# Side-chain substitutions in a nanobody against a Lentimonas protein

This site poses a mixed chemical problem: aliphatic side chains lie among charged residues and loops with exposed backbone, so a binder must cover nonpolar surface while satisfying the polar groups it buries. The target is an unannotated protein from an unclassified Lentimonas, possibly a single domain of it.

Target sequence: MTVMKHSSFIISLMLGLLTTMQLSATEVEWLKQFRWEQRIILVKVAKGNSRPVVEILKAAEGDIKERAILWFVIDGPSVVTNYQGEPQLDVSIQLSNVYYAEEHRYGVCLIGKDGGLKHRQKRLDLDELFRRIDAMPMRRAEMRSMSRD

Starting nanobody (VHH): DVQLVESGGGLVNPGGSLRLSCAASGRTFSNYVMGWFRQAPGKEREFVVAISPGGSTYDAVSLEGRFTISRDNAKNTVYLQINSLRPEDTAVYYCASTGPGVGLALDDPDEYDYWGQGTLVTVSS

Predicted structure:
Amino acid sequence: MTVMKHSSFIISLMLGLLTTMQLSATEVEWLKQFRWEQRIILVKVAKGNSRPVVEILKAAEGDIKERAILWFVIDGPSVVTNYQGEPQLDVSIQLSNVYYAEEHRYGVCLIGKDGGLKHRQKRLDLDELFRRIDAMPMRRAEMRSMSRD
Amino acid sequence: DVQLVESGGGLVNPGGSLRLSCAASGRTFSNYVMGWFRQAPGKEREFVVAISPGGSTYDAVSLEGRFTISRDNAKNTVYLQINSLRPEDTAVYYCASTGPGVGLALDDPDEYDYWGQGTLVTVSS
Repeated sequence: MTVMKHSSFIISLMLGLLTTMQLSATEVEWLKQFRWEQRIILVKVAKGNSRPVVEILKAAEGDIKERAILWFVIDGPSVVTNYQGEPQLDVSIQLSNVYYAEEHRYGVCLIGKDGGLKHRQKRLDLDELFRRIDAMPMRRAEMRSMSRD
Repeated sequence: DVQLVESGGGLVNPGGSLRLSCAASGRTFSNYVMGWFRQAPGKEREFVVAISPGGSTYDAVSLEGRFTISRDNAKNTVYLQINSLRPEDTAVYYCASTGPGVGLALDDPDEYDYWGQGTLVTVSS
């Protein structure tokens, strides 16, 4: 009960709400467990459009695994993902609120291992996302370690 | 420049079948989503079906699976097979393409950057 009351009074600062999604654009808490472990690709699609996206992501499983990528395809309340566990119950709503404001109703988000939003796309272009990831300093260090064997 | 040219339209009897073709030129469309839309007289343009670069298809639920899209990347051509034709299928049929990448709202005409001129299909009543 106590936590709910303090959260309510903070939200009543309506002038602060007008300043932005940036103030409410904290990371989705559930995603913090993947920081420094996984890169994240989010794809929000129009209703019923998830299948072509999911198929492309599944077909690229090797390249995705090599780059330590978790992906989440958001289709209304539904989420399809390569995460092996159970996503938090309302994760689609939390992801939508943080990453998909009015001007970004649909799209692709690339989130780095540091939890930062690195890039957005209007259409899913995995080759471009892989190129961007492979240019990151942490990824370059990973690739040097892999090539030594 | 990029061009999409539909062909194969015409007059058909109810219950018949028709195959439309869409020849693309000016670039290779193997990495693009290709789709078909239609517009009946006095109505808004309606999504029919789309095909991803990987071959996965997405069709309008209201059309009950009577419309099948396919692509031949070697010929840079997309096809629409229309079966069990009904008078309400009478429309101008348009071929369309996105840009590079997989579109996220394939039933939205605004997702498509390139459009053909259309081919008329008339189903006699």

All structures and binding outcomes here are computed, with no experimental support. Numbering is sequential along each chain and follows no antibody scheme.

The starting nanobody is the first running best. In its CDR3, V102 rests against target P52, V53 and I56, L104 against target V43, V45 and G107, and D113 forms a salt bridge with target R123. In CDR2, S56 hydrogen-bonds to target E55. Substitutions always refer to the binder.

## G101R/L104W

The predicted verdict on G101R/L104W is a greatly impaired binder. In the running best, G101 only grazes target R123 and L124, while L104 lies against the target's strand valines. The variant has no reliable pose. The added bulk may not fit, though either substitution could be responsible.

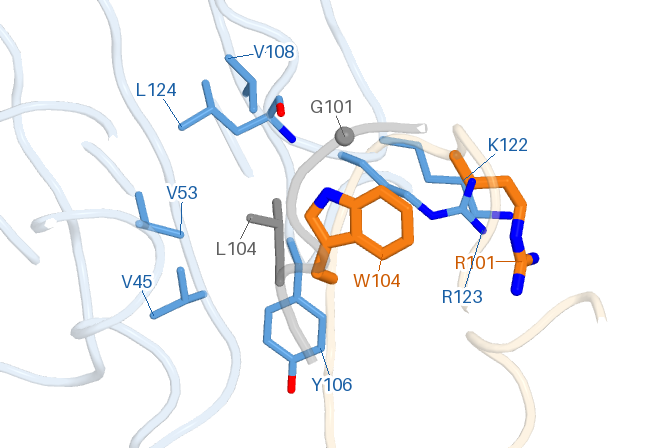
G101R/L104W laid onto the earlier pose, with old side chains gray, new ones orange and target residues, including V45, R123 and L124, blue. Dashes in these pictures mark polar contacts in a single prediction; the text counts only contacts that most of the models share.

## T57N/L104F

For T57N/L104F, predicted binding to the target is much lower. T57 in CDR2 has no stable contact to lose, yet the variant cannot be placed with confidence. A rigid ring at 104 may crowd target V43 and V45, although an indirect effect of N57 remains possible.

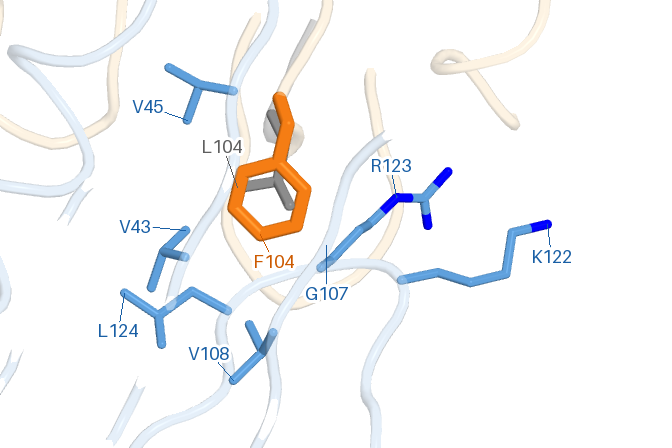
L104F beside target V43, V45 and G107.

## V102L/L104I/A105G

The V102L/L104I/A105G variant is expected to bind far less strongly. No dependable complex emerges. Binder V102 and L104 pair their backbones with target L124 and A46, respectively, so even conservative reshaping might displace those hydrogen bonds. Glycine in place of the lightly engaged A105 could also loosen CDR3.

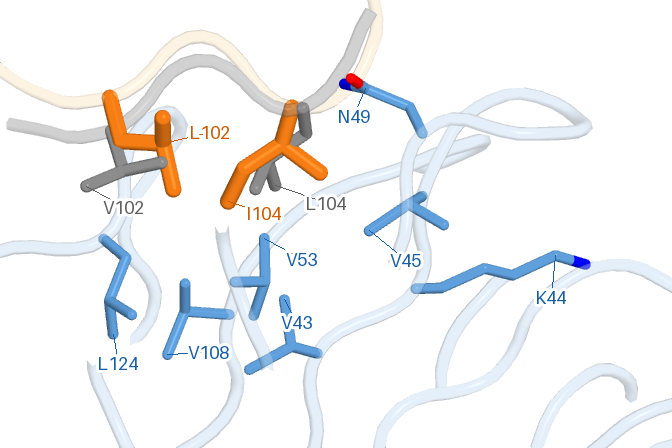
V102L/L104I among target V43, V45, V53 and L124.

## G103K/L106V/D113E

The modelled affinity of G103K/L106V/D113E is far below that of the running best. Beforehand, G103 skims target V53 and R123, L106 leans on target N49, and D113 pairs with R123. Lysine may bring unwelcome bulk and charge near that arginine, but the variant's pose is too uncertain to tell.

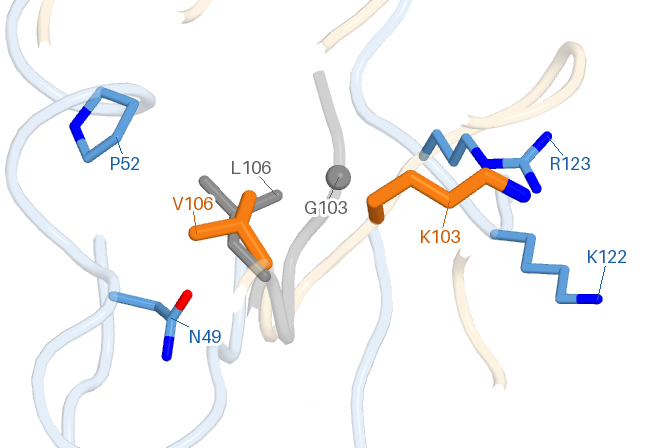
G103K/L106V laid onto the earlier pose, near target N49, P52 and R123.

## L104T/D107S

Predicted binding after L104T/D107S is improved. T104 gives up leucine's contact with target V43 but retains V45, G107 and the backbone bond to A46, and adds a hydrogen bond to the backbone of target K122. Binder position 107 goes from brushing target N49 to having no regular partner.

Elsewhere, binder G103 and D110 gain backbone hydrogen bonds to target N49 and K122, respectively. Threonine's methyl and hydroxyl plausibly suit this partly polar spot, though S107 may contribute. Both substitutions are carried forward.

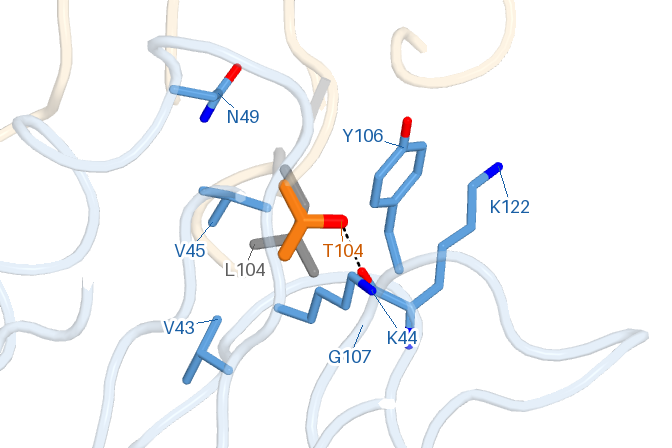
L104T with target V43, V45, G107 and K122.

## G54L/Y58F/D113Q

The computed verdict on G54L/Y58F/D113Q is an improved binder. In CDR2, L54 reaches target helix residues E55 and I56, where glycine has no lasting contact. F58 stays against target G48 and N49 but loses tyrosine's hydrogen bond to the K47 backbone. In CDR3, Q113 trades the salt bridge with target R123 for a glancing contact.

The new helix packing may outweigh the polar losses, since exposed polar pairs compete with water. All three substitutions join the running best.

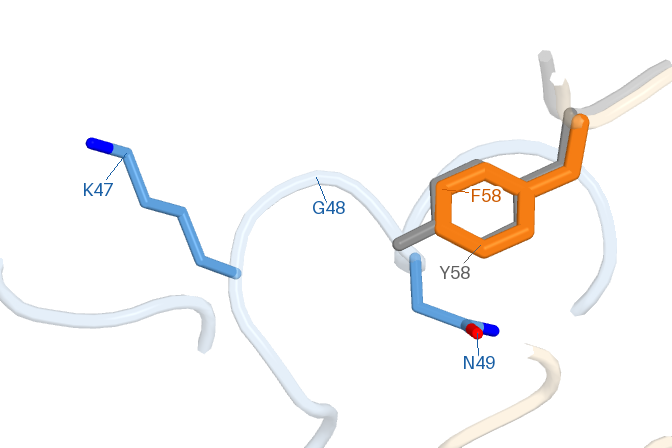
Y58F against target K47, G48 and N49.

## S52T/F58T

For S52T/F58T, computed binding is much lower. In CDR2, T52 preserves serine's hydrogen bond to target E55 and adds packing against target P52. T58, however, loses the ring's contacts with target G48 and N49, and binder A105 leaves target Y106. Uncovering the target loop is a plausible cause.

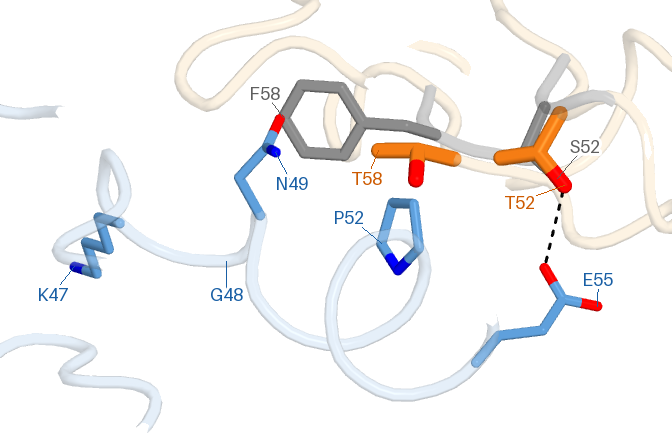
S52T/F58T near target G48, N49, P52 and E55.

## L54F/P100V/T104V

The L54F/P100V/T104V variant is predicted to bind far more weakly, with no settled pose. Valine resembles T104 in shape but has no hydroxyl to offer target K122. Replacing P100 may relax a CDR3 backbone that bonds to target R123, and F54 enlarges a side chain already touching the helix. These effects cannot be separated.

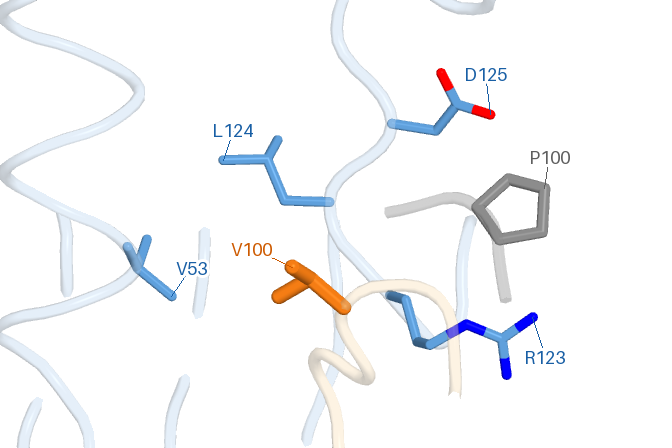
P100V laid onto the earlier pose, beside target R123, L124 and D125.

## V102R/T104R

Compared with the running best, V102R/T104R has much lower predicted affinity. Both original side chains are compact and sit against target valines, and the variant finds no convincing placement. Two long cations are presumably hard to fit there and costly to strip of water.

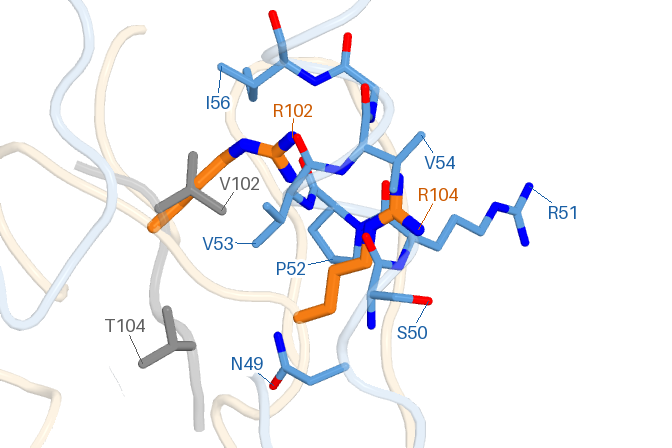
V102R/T104R laid onto the earlier pose, with target P52, V53 and I56.

## L54R/G101L

Modelled binding after L54R/G101L is sharply reduced. R54 still touches target E55, without a salt bridge, and loses I56. L101 now presses against target R123 and D125, while binder T98 loses its packing and P100 its backbone bond to that arginine.

A new salt bridge from binder E111 to R123 and a backbone bond from binder A105 to target N49 apparently do not compensate.

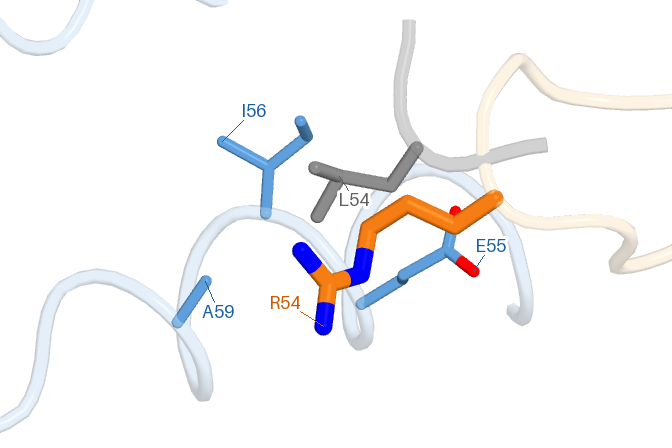
L54R beside target E55, I56 and A59.

## T98N/T104I

The predicted verdict on T98N/T104I is a much poorer binder. In CDR3, N98 stays against target R123 but loses the backbone hydrogen bond. I104 adds packing with target Y106 and R123 while forfeiting the bond to K122.

Binder G103 and A105 also lose contacts, although S56 and T57 gain bonds to target R51. Broader nonpolar contact seems a poor exchange for the CDR3 hydrogen bonds.

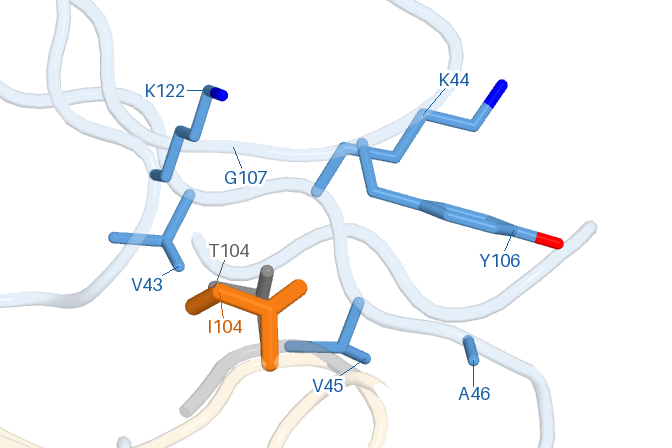
T104I among target V45, Y106, G107 and K122.

## S52K/F58Y

For S52K/F58Y, expected binding is far lower, and the binding mode is unresolved. Tyrosine at 58 fits against target G48 and N49 in an earlier design, so suspicion falls on K52. Despite its complementary charge, lysine may be too long where serine bonds to target E55.

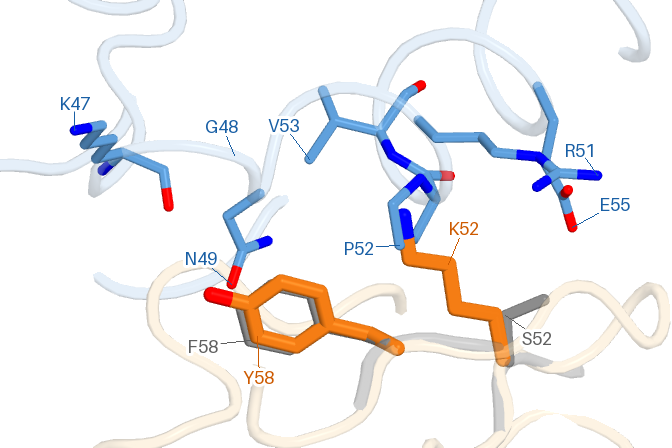
S52K/F58Y laid onto the earlier pose, near target G48, N49 and E55.

## G101L/L106F

The G101L/L106F variant is expected to bind much less strongly. It has no trustworthy pose from which to read new contacts. Leucine at 101 again adds bulk beside target R123, while a ring at 106 may disturb the packing and backbone bond that L106 makes with target N49.

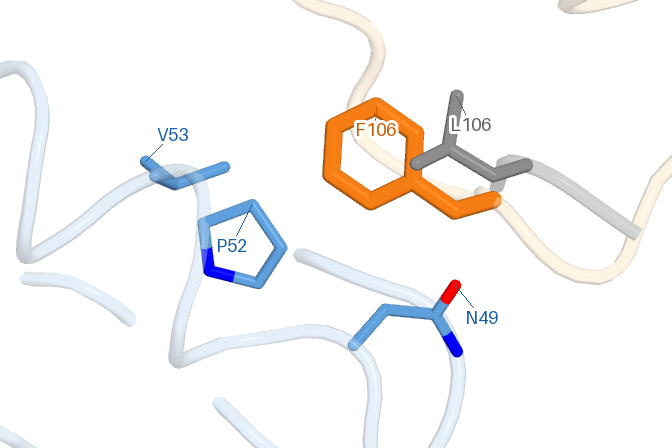
L106F beside target N49, P52 and V53.

## S52N/L106F/E111R

The computed affinity of S52N/L106F/E111R falls far short of the running best, and no clear complex forms. Binder E111 in CDR3 lies against target K122, so arginine could introduce repulsion. The other substitutions alter the partners of target E55 and N49, leaving the cause open.

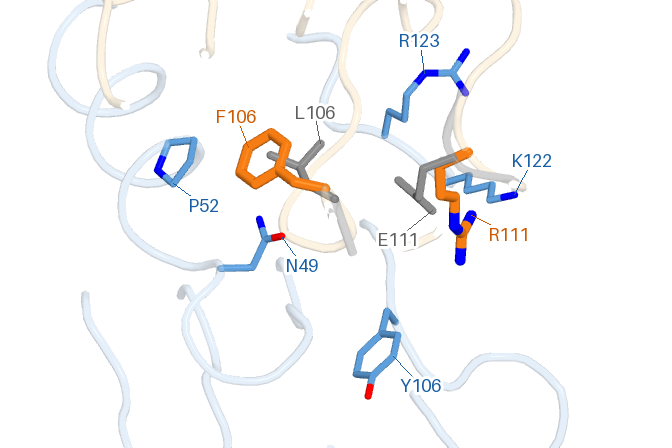
L106F/E111R laid onto the earlier pose, with target N49, K122 and R123.

## S56N/G101Q/T104S

Predicted binding after S56N/G101Q/T104S is greatly reduced, with no reliable pose. Serine keeps a hydroxyl at 104 but lacks the methyl that may help threonine pack near target V45. Replacing S56, which bonds to target E55, or enlarging G101 could matter just as much.

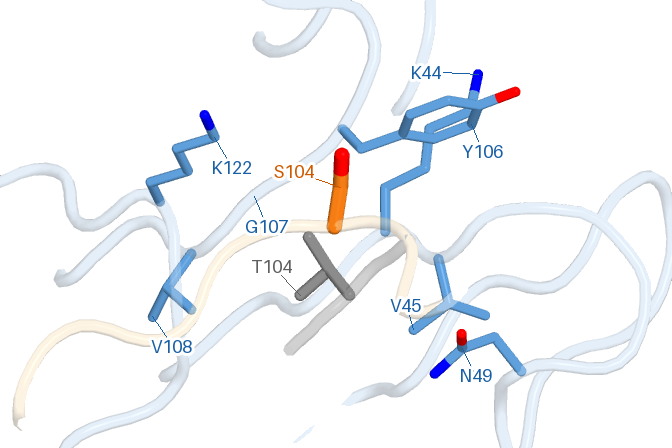
T104S near target V45, G107 and K122.

## S56R/A105R

The modelled verdict on S56R/A105R is a severely impaired binder. R56 replaces serine's hydrogen bond to target E55 with a salt bridge, but also brings positive charge close to target R51. R105 keeps alanine's contact with target Y106 and adds A46. Repulsion and the cost of ordering two flexible side chains may exceed these gains.

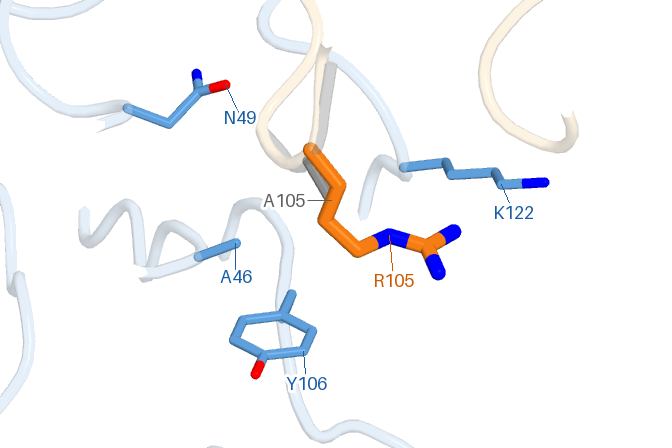
A105R beside target A46, N49 and Y106.

## G101R/T104A

For G101R/T104A, predicted binding is much lower, and the nanobody's placement is uncertain. Alanine cannot reproduce threonine's hydrogen bond to target K122 and offers less surface to target V45. R101 meanwhile puts a large cation where glycine adjoins target R123. Either could be costly.

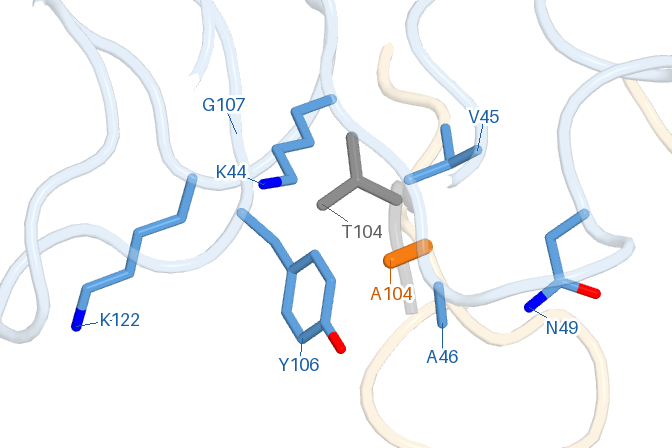
T104A with target V45, A46, G107 and K122.

## P53W/E111D

The P53W/E111D variant is predicted to bind more strongly. In CDR2, P53 has no persistent contact, whereas W53 lies against target I56. The shorter D111 draws back from target K122, only brushing it and R123.

Binder V102 gains packing with target L124, S56 exchanges its bond to target E55 for contact with P52, and A105 leaves target Y106. Fuller cover of the nonpolar patch may explain the gain, though neither substitution is tested alone. Both are kept.

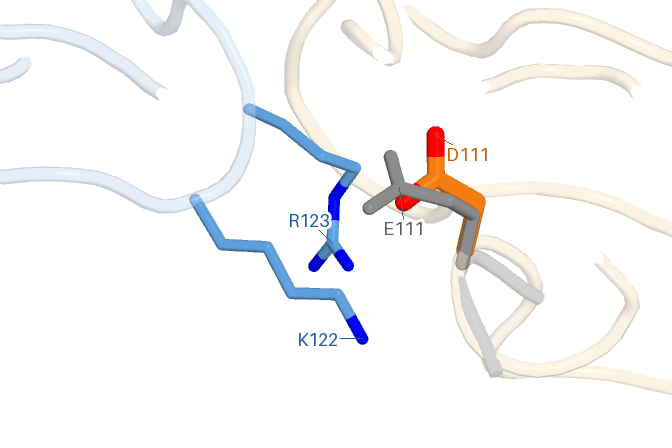
E111D beside target K122 and R123.

## P53W/G54L/Y58F/L104T/D107S/E111D/D113Q

The overall best design combines these substitutions. It is predicted to bind far better than the starting nanobody, with a confidently modelled interface in which binder Q113 now hydrogen-bonds to target R123.

Final sequence: DVQLVESGGGLVNPGGSLRLSCAASGRTFSNYVMGWFRQAPGKEREFVVAISWLGSTFDAVSLEGRFTISRDNAKNTVYLQINSLRPEDTAVYYCASTGPGVGTALSDPDDYQYWGQGTLVTVSS

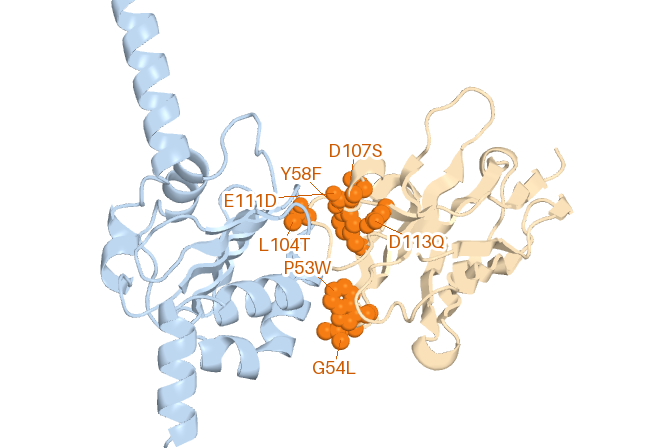
The final complex, with the target pale blue, the binder pale orange and side chains that differ from the start as orange spheres.

## What this target wants from a binder

The predictions favor a compact CDR3 held by backbone hydrogen bonds. Binder V102 covers target P52, V53, I56 and L124, while T104 combines modest packing with a bond to the target K122 backbone. The favored designs keep glycine at 101 and 103, T98 and P100 beside target R123, and L106 on target N49. A salt bridge from position 113 appears dispensable.

In CDR2, the predictions favor hydrophobic side chains at 53 and 54 over target I56, an aromatic ring at 58 against target G48 and N49, and small serines at 52 and 56.

They disfavor aromatic bulk at 104 or 106, any tested replacement of T104, and enlargement of the CDR3 glycines. Every design that adds arginine or lysine also fares much worse, plausibly because the site is already rich in basic residues. Since all substitutions come in combinations, these single-position preferences remain inferences.